A phenylalanine on one of the target's helices offers its aromatic ring to the binder, with an aspartate and a lysine close by. The target is an HTH merR-type domain-containing protein from Desulfobacterales, possibly a single domain of it, and the binder is a 125-residue nanobody. Every structure and binding effect described here is computed, not measured.

Target sequence: MNIQDYSIGDTAKFSGASMKQIRNWEAKGYIPTADRVVSGDRSYRRFNLKQLELITSIKNLLDEGYTLPAAAEKAASEMR

Starting nanobody: QVQLVESGGGVVQPGRSLRLSCAASGSTYVLLDEGWYRQAPGKQRELVASIDYFGRSTNYADSVKGRFTISRDNSKNTMYLQMNSLKPEDTAVYYCYARYLRRGRGAPASSTDYWGQGTQVTVSS

The predicted pose of the binder on its target:
Amino acid sequence: MNIQDYSIGDTAKFSGASMKQIRNWEAKGYIPTADRVVSGDRSYRRFNLKQLELITSIKNLLDEGYTLPAAAEKAASEMR
Amino acid sequence: QVQLVESGGGVVQPGRSLRLSCAASGSTYVLLDEGWYRQAPGKQRELVASIDYFGRSTNYADSVKGRFTISRDNSKNTMYLQMNSLKPEDTAVYYCYARYLRRGRGAPASSTDYWGQGTQVTVSS
């Protein structure tokens, strides 16, 4: 609708996952590579609503005892 | 379920002020963002103002910038739109809008948009 992008800090707060987890999941390919926005000399991750939902779903499944690969696969298939 | 109830609309003369309120109830879901839209007769609904949950990021339509202010009172779960220096072109039905994230065990996370019923603002001599 109007606000479509979230910072990694806000994504962590909304999803319950840590920023370290989110970065790790991105690096391992369990979540899509986030868009980057440049400000000054730094590049910042931006997450859309679907990515927030995916990250939240993975976090929930990890809390239920799934392994990360299984949680990522299950979350992605449920959001297809 | 979330219910959004607007209040504060009315008929005012140009140059006057109004304050709209949007009270939210009925949900333990995570509020992601919220804002105000308006729709004048024969026109598409347009964004007027938005604010993130933490109150750090606001966005305003160019036509209202400097005149309207969005704010939030988390203790009352209520969003406000202060409308100063009203003009006839501000005449519209104003809708509050909110997006919530369902975060919980046993189900995929999902988000849902909620809309109020609208409150009429008429700016007329």
């Amino acid at each position: 609708m109007n606000i479509q992008d979230y910072s990694i800090g806000d994504t962590a707060k909304f999803s319950g996952a840590s920023m370290k987890q989110i970065r790790n999941w991105e690096a391992k390919g369990y979540i899509p590579t986030a868009d980057r926005v440049v400000s000054g000399d730094r590049s910042y991750r931006r997450f859309n609503l679907k990515q927030l939902e995916l990250i939240t779903s993975i976090k929930n499944l990890l809390d239920e005892g799934y392994t990360l690969p299984a949680a990522a696969e299950k979350a992605a298939s449920e959001m297809r | 379920q979330v219910q959004l109830v607007e209040s504060g609309g009315g008929v005012v003369q140009p140059g006057r002020s109004l304050r709209l309120s949007c009270a939210a109830s009925g949900s333990t879901y995570v509020l992601l963002d919220e804002g105000w839209y308006r729709q004048a007769p024969g026109k598409q609904r347009e964004l007027v103002a938005s604010i993130d949950y933490f109150g750090r990021s606001t966005n305003y339509a160019d036509s209202v910038k400097g005149r309207f202010t969005i704010s939030r009172d988390n203790s009352k779960n209520t969003m406000y739109l202060q409308m100063n220096s009203l003009k006839p072109e501000d005449t519209a039905v104003y809708y509050c809008y909110a997006r919530y994230l369902r975060r919980g065990r046993g189900a995929p996370a999902s988000s849902t948009d909620y809309w109020g019923q609208g409150t009429q603002v008429t700016v007329s001599s």

Residues are numbered sequentially along each chain, not by an antibody scheme. The nanobody starts with its CDR1 and CDR2 loops near target Phe14 and Asp10, while CDR3 runs along the helical stretch from Leu49 to Glu64 and reaches Glu78. Each trial mutates the nanobody and is compared with the working design, the best one so far.

The first trial is p.Asn59Leu, at a CDR2 asparagine that has no lasting contact with the target. Predicted affinity is essentially unchanged, and the working design keeps Asn59. The leucine packs against target Met1, but binder Gly106 loses its backbone hydrogen bond to Glu64, so gain and loss may cancel.

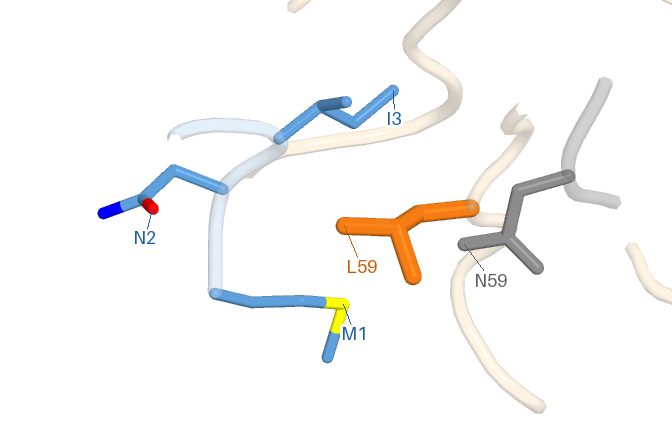
p.Asn59Leu beside target Met1, Asn2 and Ile3, with the old side chain in gray, the new one in orange and target residues in blue. Only one of the repeated predictions is pictured each time, with dashes for its possible hydrogen bonds; a bond that most other predictions lack is treated as absent in the text.

Next comes p.Ile51Leu/p.Arg103Tyr. Ile51 in CDR2 makes no steady contact, whereas Arg103 in CDR3 hydrogen-bonds to the backbone of target Lys13 and Phe14 and lies against Phe14, Ser15 and Thr56. The calculation disfavors the pair, which is dropped. No reliable binding geometry emerges. Tyrosine may be a poor substitute for a flexible cation reaching toward backbone carbonyls, though the change at 51 could also contribute.

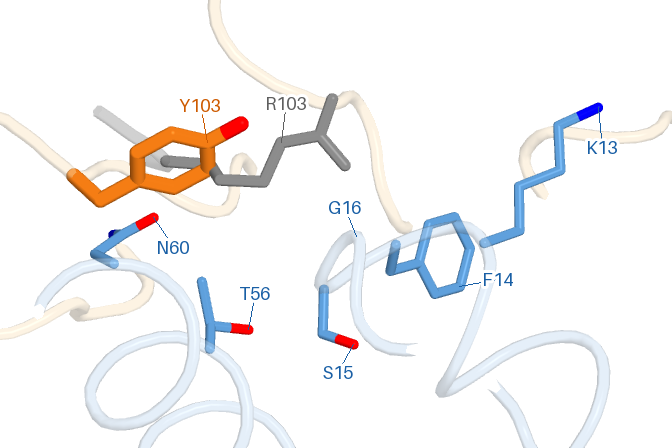
p.Arg103Tyr with target Lys13, Phe14, Ser15, Gly16, Thr56 and Asn60.

In p.Ala109Lys, the residue replaced is a CDR3 alanine that rests on target Glu53 and Thr56 and hydrogen-bonds through its backbone to Ser57. Predicted affinity decreases, so alanine stays. The variant's placement is uncertain. Although a lysine near a glutamate looks attractive, a backbone this close to the helix probably leaves little room for a long side chain.

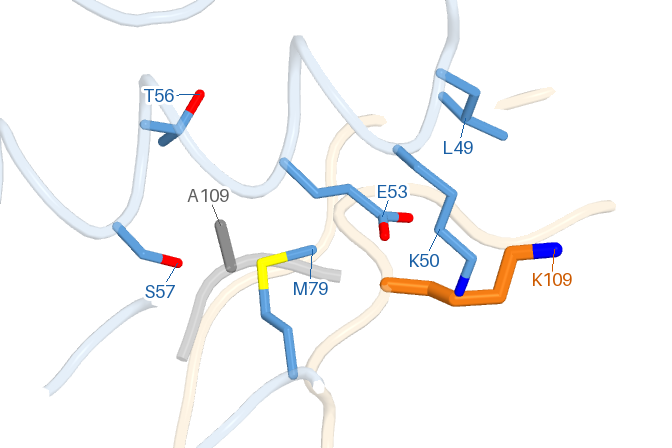
p.Ala109Lys laid onto the earlier design's pose, near target Glu53, Thr56 and Ser57.

The trial p.Ser50Thr/p.Tyr97Thr/p.Ser111Gly alters two residues that only graze the target, Ser50 at Asn2 and Tyr97 at Met1. The third, Ser111, sits against target Leu49 and hydrogen-bonds to Glu53 through both backbone and side chain. This variant comes out far behind in the prediction and is discarded. With no dependable model, the cause is open: glycine removes packing and loosens the loop, while the other mutations could disturb the nanobody's own fold.

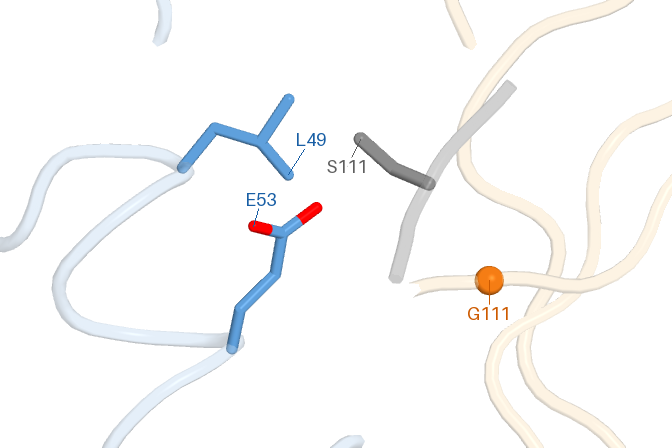
p.Ser111Gly with target Leu49 and Glu53.

Three CDR3 residues change in p.Leu101Arg/p.Gly104Ser/p.Arg105Lys. Leu101 nestles among target Phe14, Leu52 and Thr56, the Gly104 backbone hydrogen-bonds to Asn60, and Arg105 leans on Glu64. The modelled interface deteriorates sharply, and none of the three is kept. The new contacts cannot be assigned. Putting a charge into the largely nonpolar seat of Leu101 is a likely cost, but it is not tested alone.

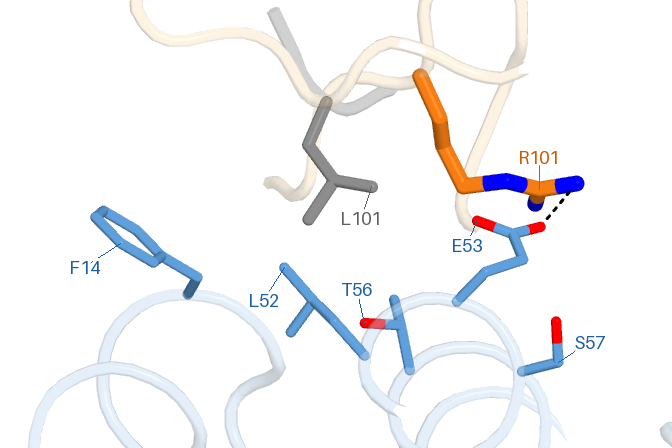
p.Leu101Arg with target Phe14, Leu52, Glu53, Thr56 and Ser57.

With p.Arg99Gly, CDR3 gives up a side chain that lies against target Leu49. The mutation is predicted to destabilize the complex severely and is not retained. The variant finds no convincing pose. Arginine's long hydrocarbon stem can serve as a packing surface, and glycine presumably both removes that surface and makes the base of the loop more flexible.

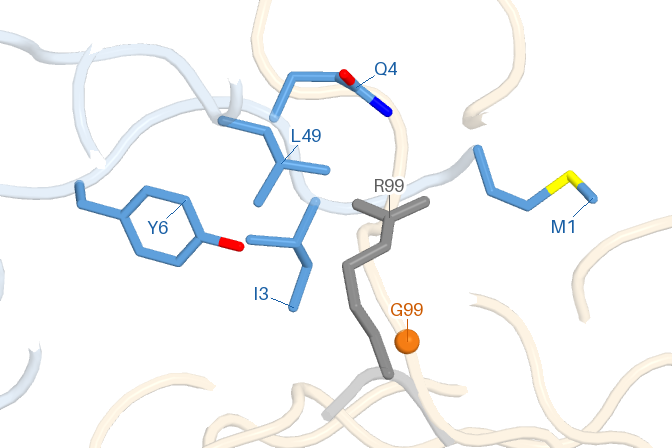
p.Arg99Gly laid onto the earlier design's pose, with target Met1, Ile3, Gln4, Tyr6 and Leu49.

The mutation p.Tyr97Phe removes the hydroxyl from a ring that just brushes target Met1. The calculation shows no clear preference, so Tyr97 remains. Phenylalanine makes no persistent target contact, and binder Asp52 no longer sits close to the like-charged Asp10. The hydroxyl appears to matter little.

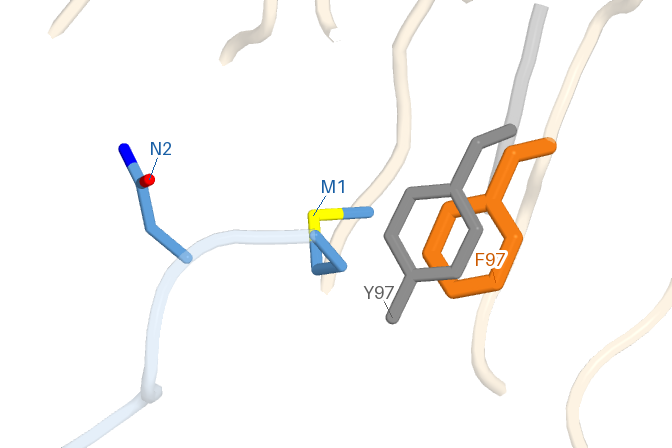
p.Tyr97Phe beside target Met1 and Asn2.

In p.Leu31Ile/p.Tyr53Trp, a CDR1 leucine and a CDR2 tyrosine are replaced, both at the fringe of target Phe14. The pair comes out behind in the prediction and is set aside. Its geometry is unresolved, and such light original contacts do not explain the loss. Branching at 31 or bulk at 53 might reshape the loops around the ring.

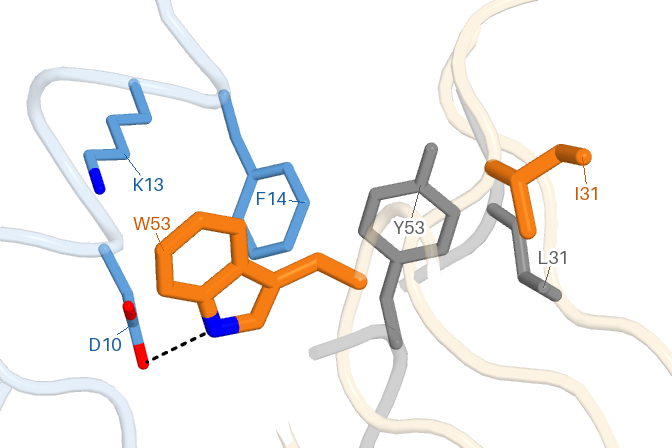
p.Leu31Ile/p.Tyr53Trp with target Asp10, Lys13 and Phe14.

The trial p.Arg56Leu/p.Ser110Gln involves the CDR2 arginine that forms a salt bridge with target Asp10, and a CDR3 serine that scarcely meets Glu53. Predicted affinity decreases, leaving the working design as it is. The model does not settle on an arrangement. Leucine cannot offer the aspartate a polar partner, which is a plausible cause, although the glutamine may share the blame.

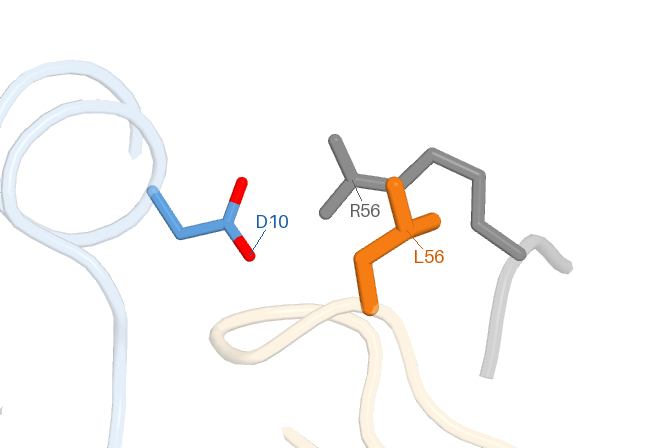
p.Arg56Leu laid onto the earlier design's pose, opposite target Asp10.

Next is p.Leu31Thr/p.Arg99Ser/p.Ala107Leu. Leu31 has marginal contact with target Phe14, as does Ala107 with Asn60, while Arg99 packs against Leu49. The combination is disfavored by the calculation and goes no further. No trustworthy pose is available. Shortening residue 99 may again sacrifice packing, but its effect cannot be separated from the other two.

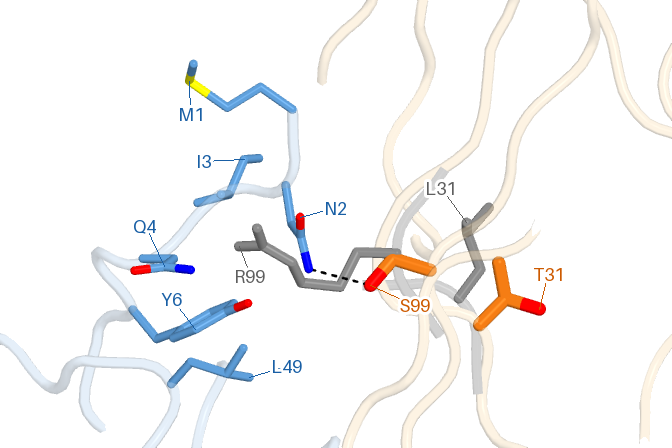
p.Leu31Thr and p.Arg99Ser with target Met1, Asn2, Ile3, Gln4, Tyr6 and Leu49.

The single mutation p.Leu32Asn replaces a CDR1 leucine that touches both Phe14 and Leu52 of the target. Predicted affinity decreases steeply, and the leucine is kept. The variant cannot be placed with confidence. Asparagine is close to leucine in size, so the likely problem is polarity: an amide gives up hydrogen bonds to water and gets none back from these hydrophobic side chains.

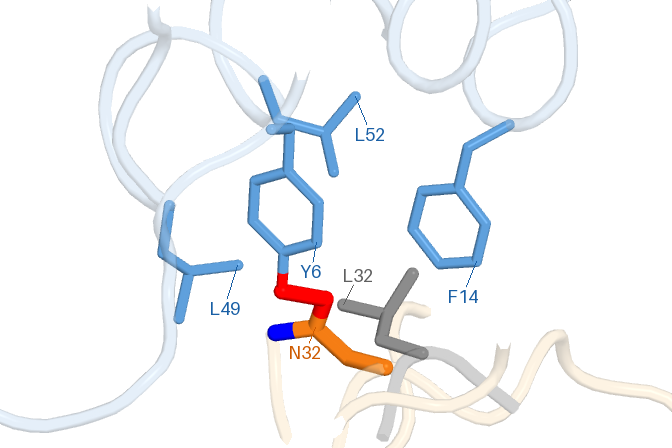
p.Leu32Asn with target Tyr6, Phe14, Leu49 and Leu52.

In p.Arg56Phe, an aromatic ring takes the place of the arginine paired with target Asp10. The calculation strongly disfavors it, so Arg56 stays. The resulting contacts are uncertain, but phenylalanine, like leucine, has no side-chain hydrogen-bond donor. It probably leaves the carboxylate partly covered and without a partner.

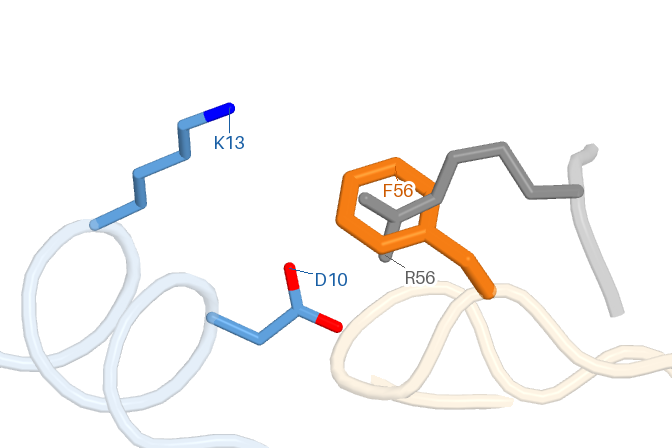
p.Arg56Phe laid onto the earlier design's pose, with target Asp10 and Lys13.

The mutation p.Pro108Ile changes a CDR3 proline that rests against target Glu78. The modelled interface improves, and this variant becomes the working design. Isoleucine packs against Met79 as well as Glu78. Nearby, binder Arg105 gains a salt bridge with Glu64, and the backbones of Gly106 and Ala107 gain hydrogen bonds to Asn60. The Gly106 bond to Glu64 and the bond from binder Asp33 to Tyr6 are lost, and Asp52 moves away from Asp10. The benefit probably comes from more hydrophobic contact, together with a loop that can resettle once freed of the proline ring.

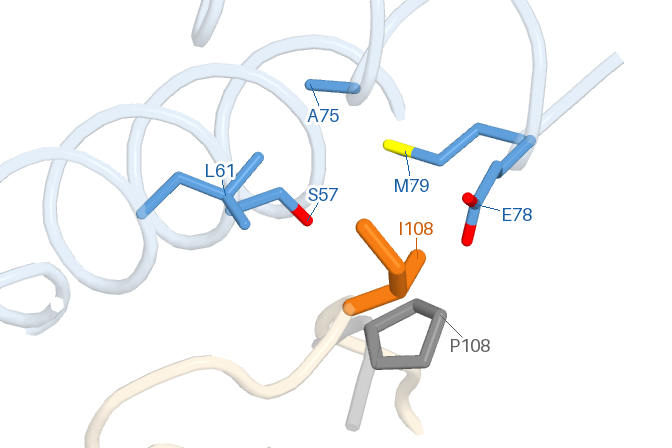
p.Pro108Ile with target Ser57, Leu61, Ala75, Glu78 and Met79.

On this background, p.Leu32Trp revisits the leucine that lies against target Phe14 and Leu52. The variant falls far behind in the prediction and is not adopted. It yields no credible pose. Tryptophan is hydrophobic but much larger, so this result and the asparagine one suggest a site that selects for both size and nonpolar character.

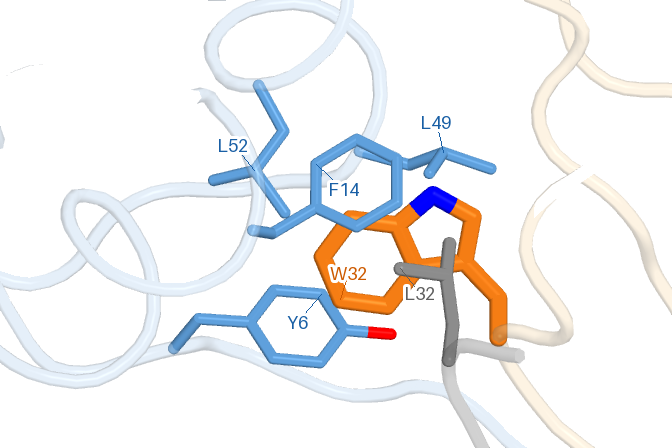
p.Leu32Trp with target Tyr6, Phe14, Leu49 and Leu52.

The trial p.Leu31Met/p.Ala109Asn combines a change at the edge of target Phe14 with one at the alanine held against Glu53, Thr56 and Ser57. It is predicted to destabilize the complex greatly, and both mutations are dropped. The geometry is again undetermined. Crowding at 109 would agree with the lysine result, though a contribution from Met31 cannot be excluded.

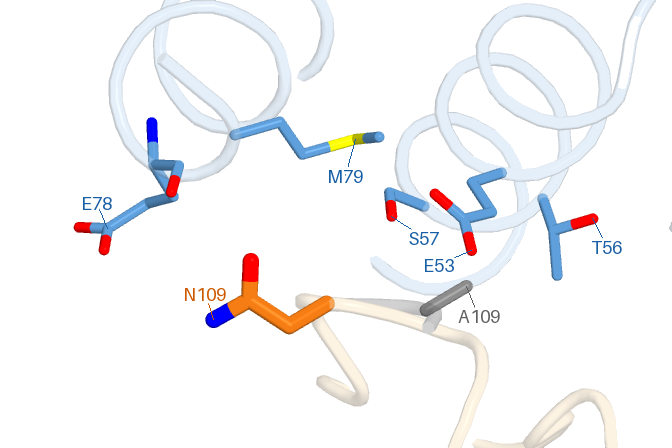
p.Ala109Asn with target Glu53, Thr56, Ser57, Glu78 and Met79.

Then comes p.Arg56His/p.Arg103Lys/p.Thr112Val. In the working design, Arg56 forms its salt bridge with target Asp10 but also lies near the positively charged Lys13. Arg103 hydrogen-bonds to the backbone of Lys13 and Phe14 and touches Ser15 and Thr56, while Thr112 in CDR3 has no regular target contact. Predicted affinity increases, and all three mutations are carried forward.

His56 hydrogen-bonds to Asp10, Lys103 keeps the Phe14 backbone bond and the Thr56 contact, and Val112 stays off the target. Elsewhere, Asp33 regains its bond to Tyr6, Phe54 packs on Asp10, and Asp52 is again near that aspartate. Leu101 loses contact with Phe14, and Arg105 with Asp63. Histidine may satisfy Asp10 with less repulsion from Lys13, which would explain why it is tolerated where phenylalanine is not, but no single mutation can be credited.

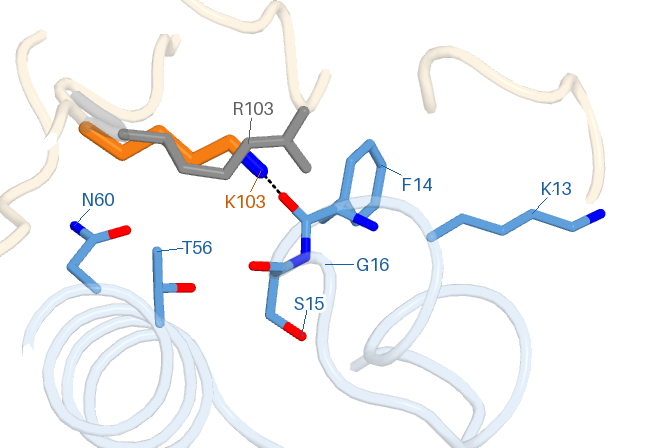
p.Arg103Lys with target Lys13, Phe14, Ser15, Gly16, Thr56 and Asn60.

In p.Asn59Leu/p.Ser111Val, the asparagine being replaced now hydrogen-bonds to the backbone of target Met1, and the serine still touches Leu49 and bonds to Glu53. The pair comes out ahead in the prediction and joins the working design. Leu59 packs against Asn2 and Ile3. Val111 trades the side-chain hydrogen bond for packing on Glu53, while keeping the backbone bond and the Leu49 contact. Binder Ser50 also gains a hydrogen bond to Asn2, and binder Ser57 meets Ile3. Added nonpolar contact probably outweighs the lost polar bonds. Leu59 alone was neutral, but on a different background, so the gain cannot be assigned to valine alone.

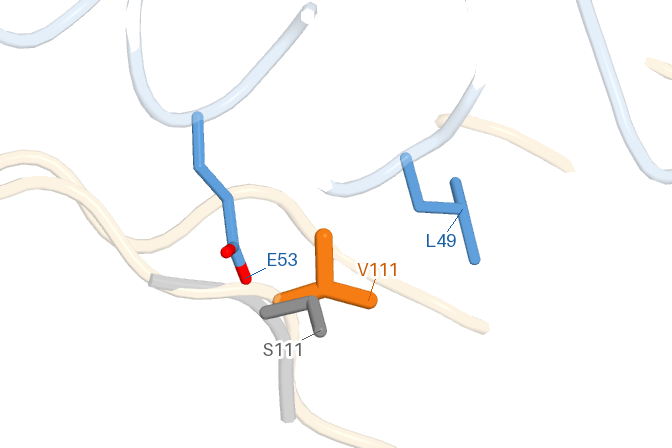
p.Ser111Val with target Leu49 and Glu53.

The mutation p.Gly106Ser adds a small side chain to a CDR3 residue that only skims target Leu61. Predicted affinity holds about level, and glycine is retained. The serine brushes Leu61, Lys74 and Glu78, apparently too lightly to matter.

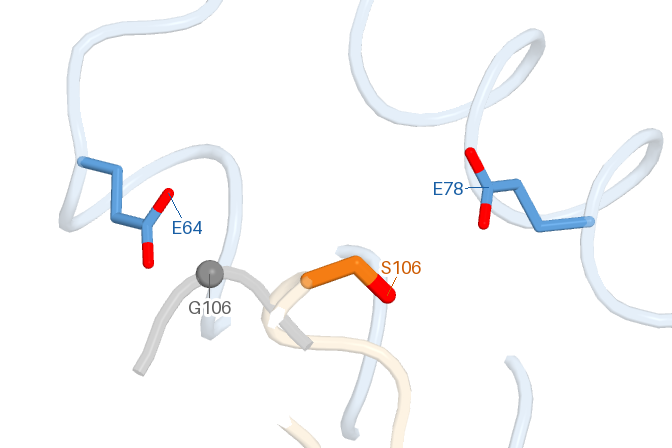
p.Gly106Ser with target Glu64 and Glu78.

The best design overall carries p.Arg56His/p.Asn59Leu/p.Arg103Lys/p.Pro108Ile/p.Ser111Val/p.Thr112Val. It is far ahead of the starting nanobody in the prediction, and its interface is modelled with confidence.

Final nanobody: QVQLVESGGGVVQPGRSLRLSCAASGSTYVLLDEGWYRQAPGKQRELVASIDYFGHSTLYADSVKGRFTISRDNSKNTMYLQMNSLKPEDTAVYYCYARYLRKGRGAIASVVDYWGQGTQVTVSS

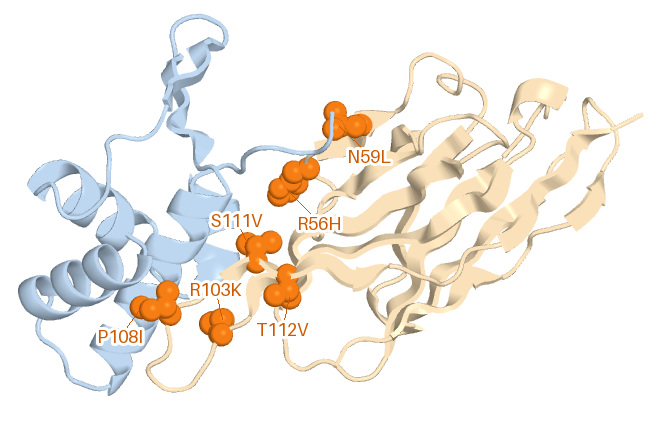
The whole final complex, with the target in pale blue, the binder in pale orange and the side chains that differ from the start as orange spheres.

The predictions favor a binder that surrounds target Phe14 with nonpolar and aromatic side chains, here Val30, Leu32, Tyr53 and Phe54. Position 32, which also meets Leu52, prefers a medium-sized hydrophobic residue. Target Asp10 is best served by a hydrogen-bond donor at 56, such as histidine or arginine. The target's N-terminal loop accepts packing from binder Leu47 and Leu59, and hydrogen bonds from Asp33, Ser50 and Arg99.

Along CDR3, the favored pattern is the long Arg99 against target Leu49, Leu101 against Leu52 and Thr56, and a branched hydrophobic residue at 108 against Ala75, Glu78 and Met79. A small alanine at 109 and a valine at 111 accompany backbone hydrogen bonds to target Ser57 and Glu53. The clearest things to avoid are a polar or oversized residue at 32, a purely nonpolar one at 56, glycine at 99 and a long side chain at 109. Arginine at 101, tyrosine at 103 and glycine at 111 also warrant caution, though they are disfavored only in combination with other mutations.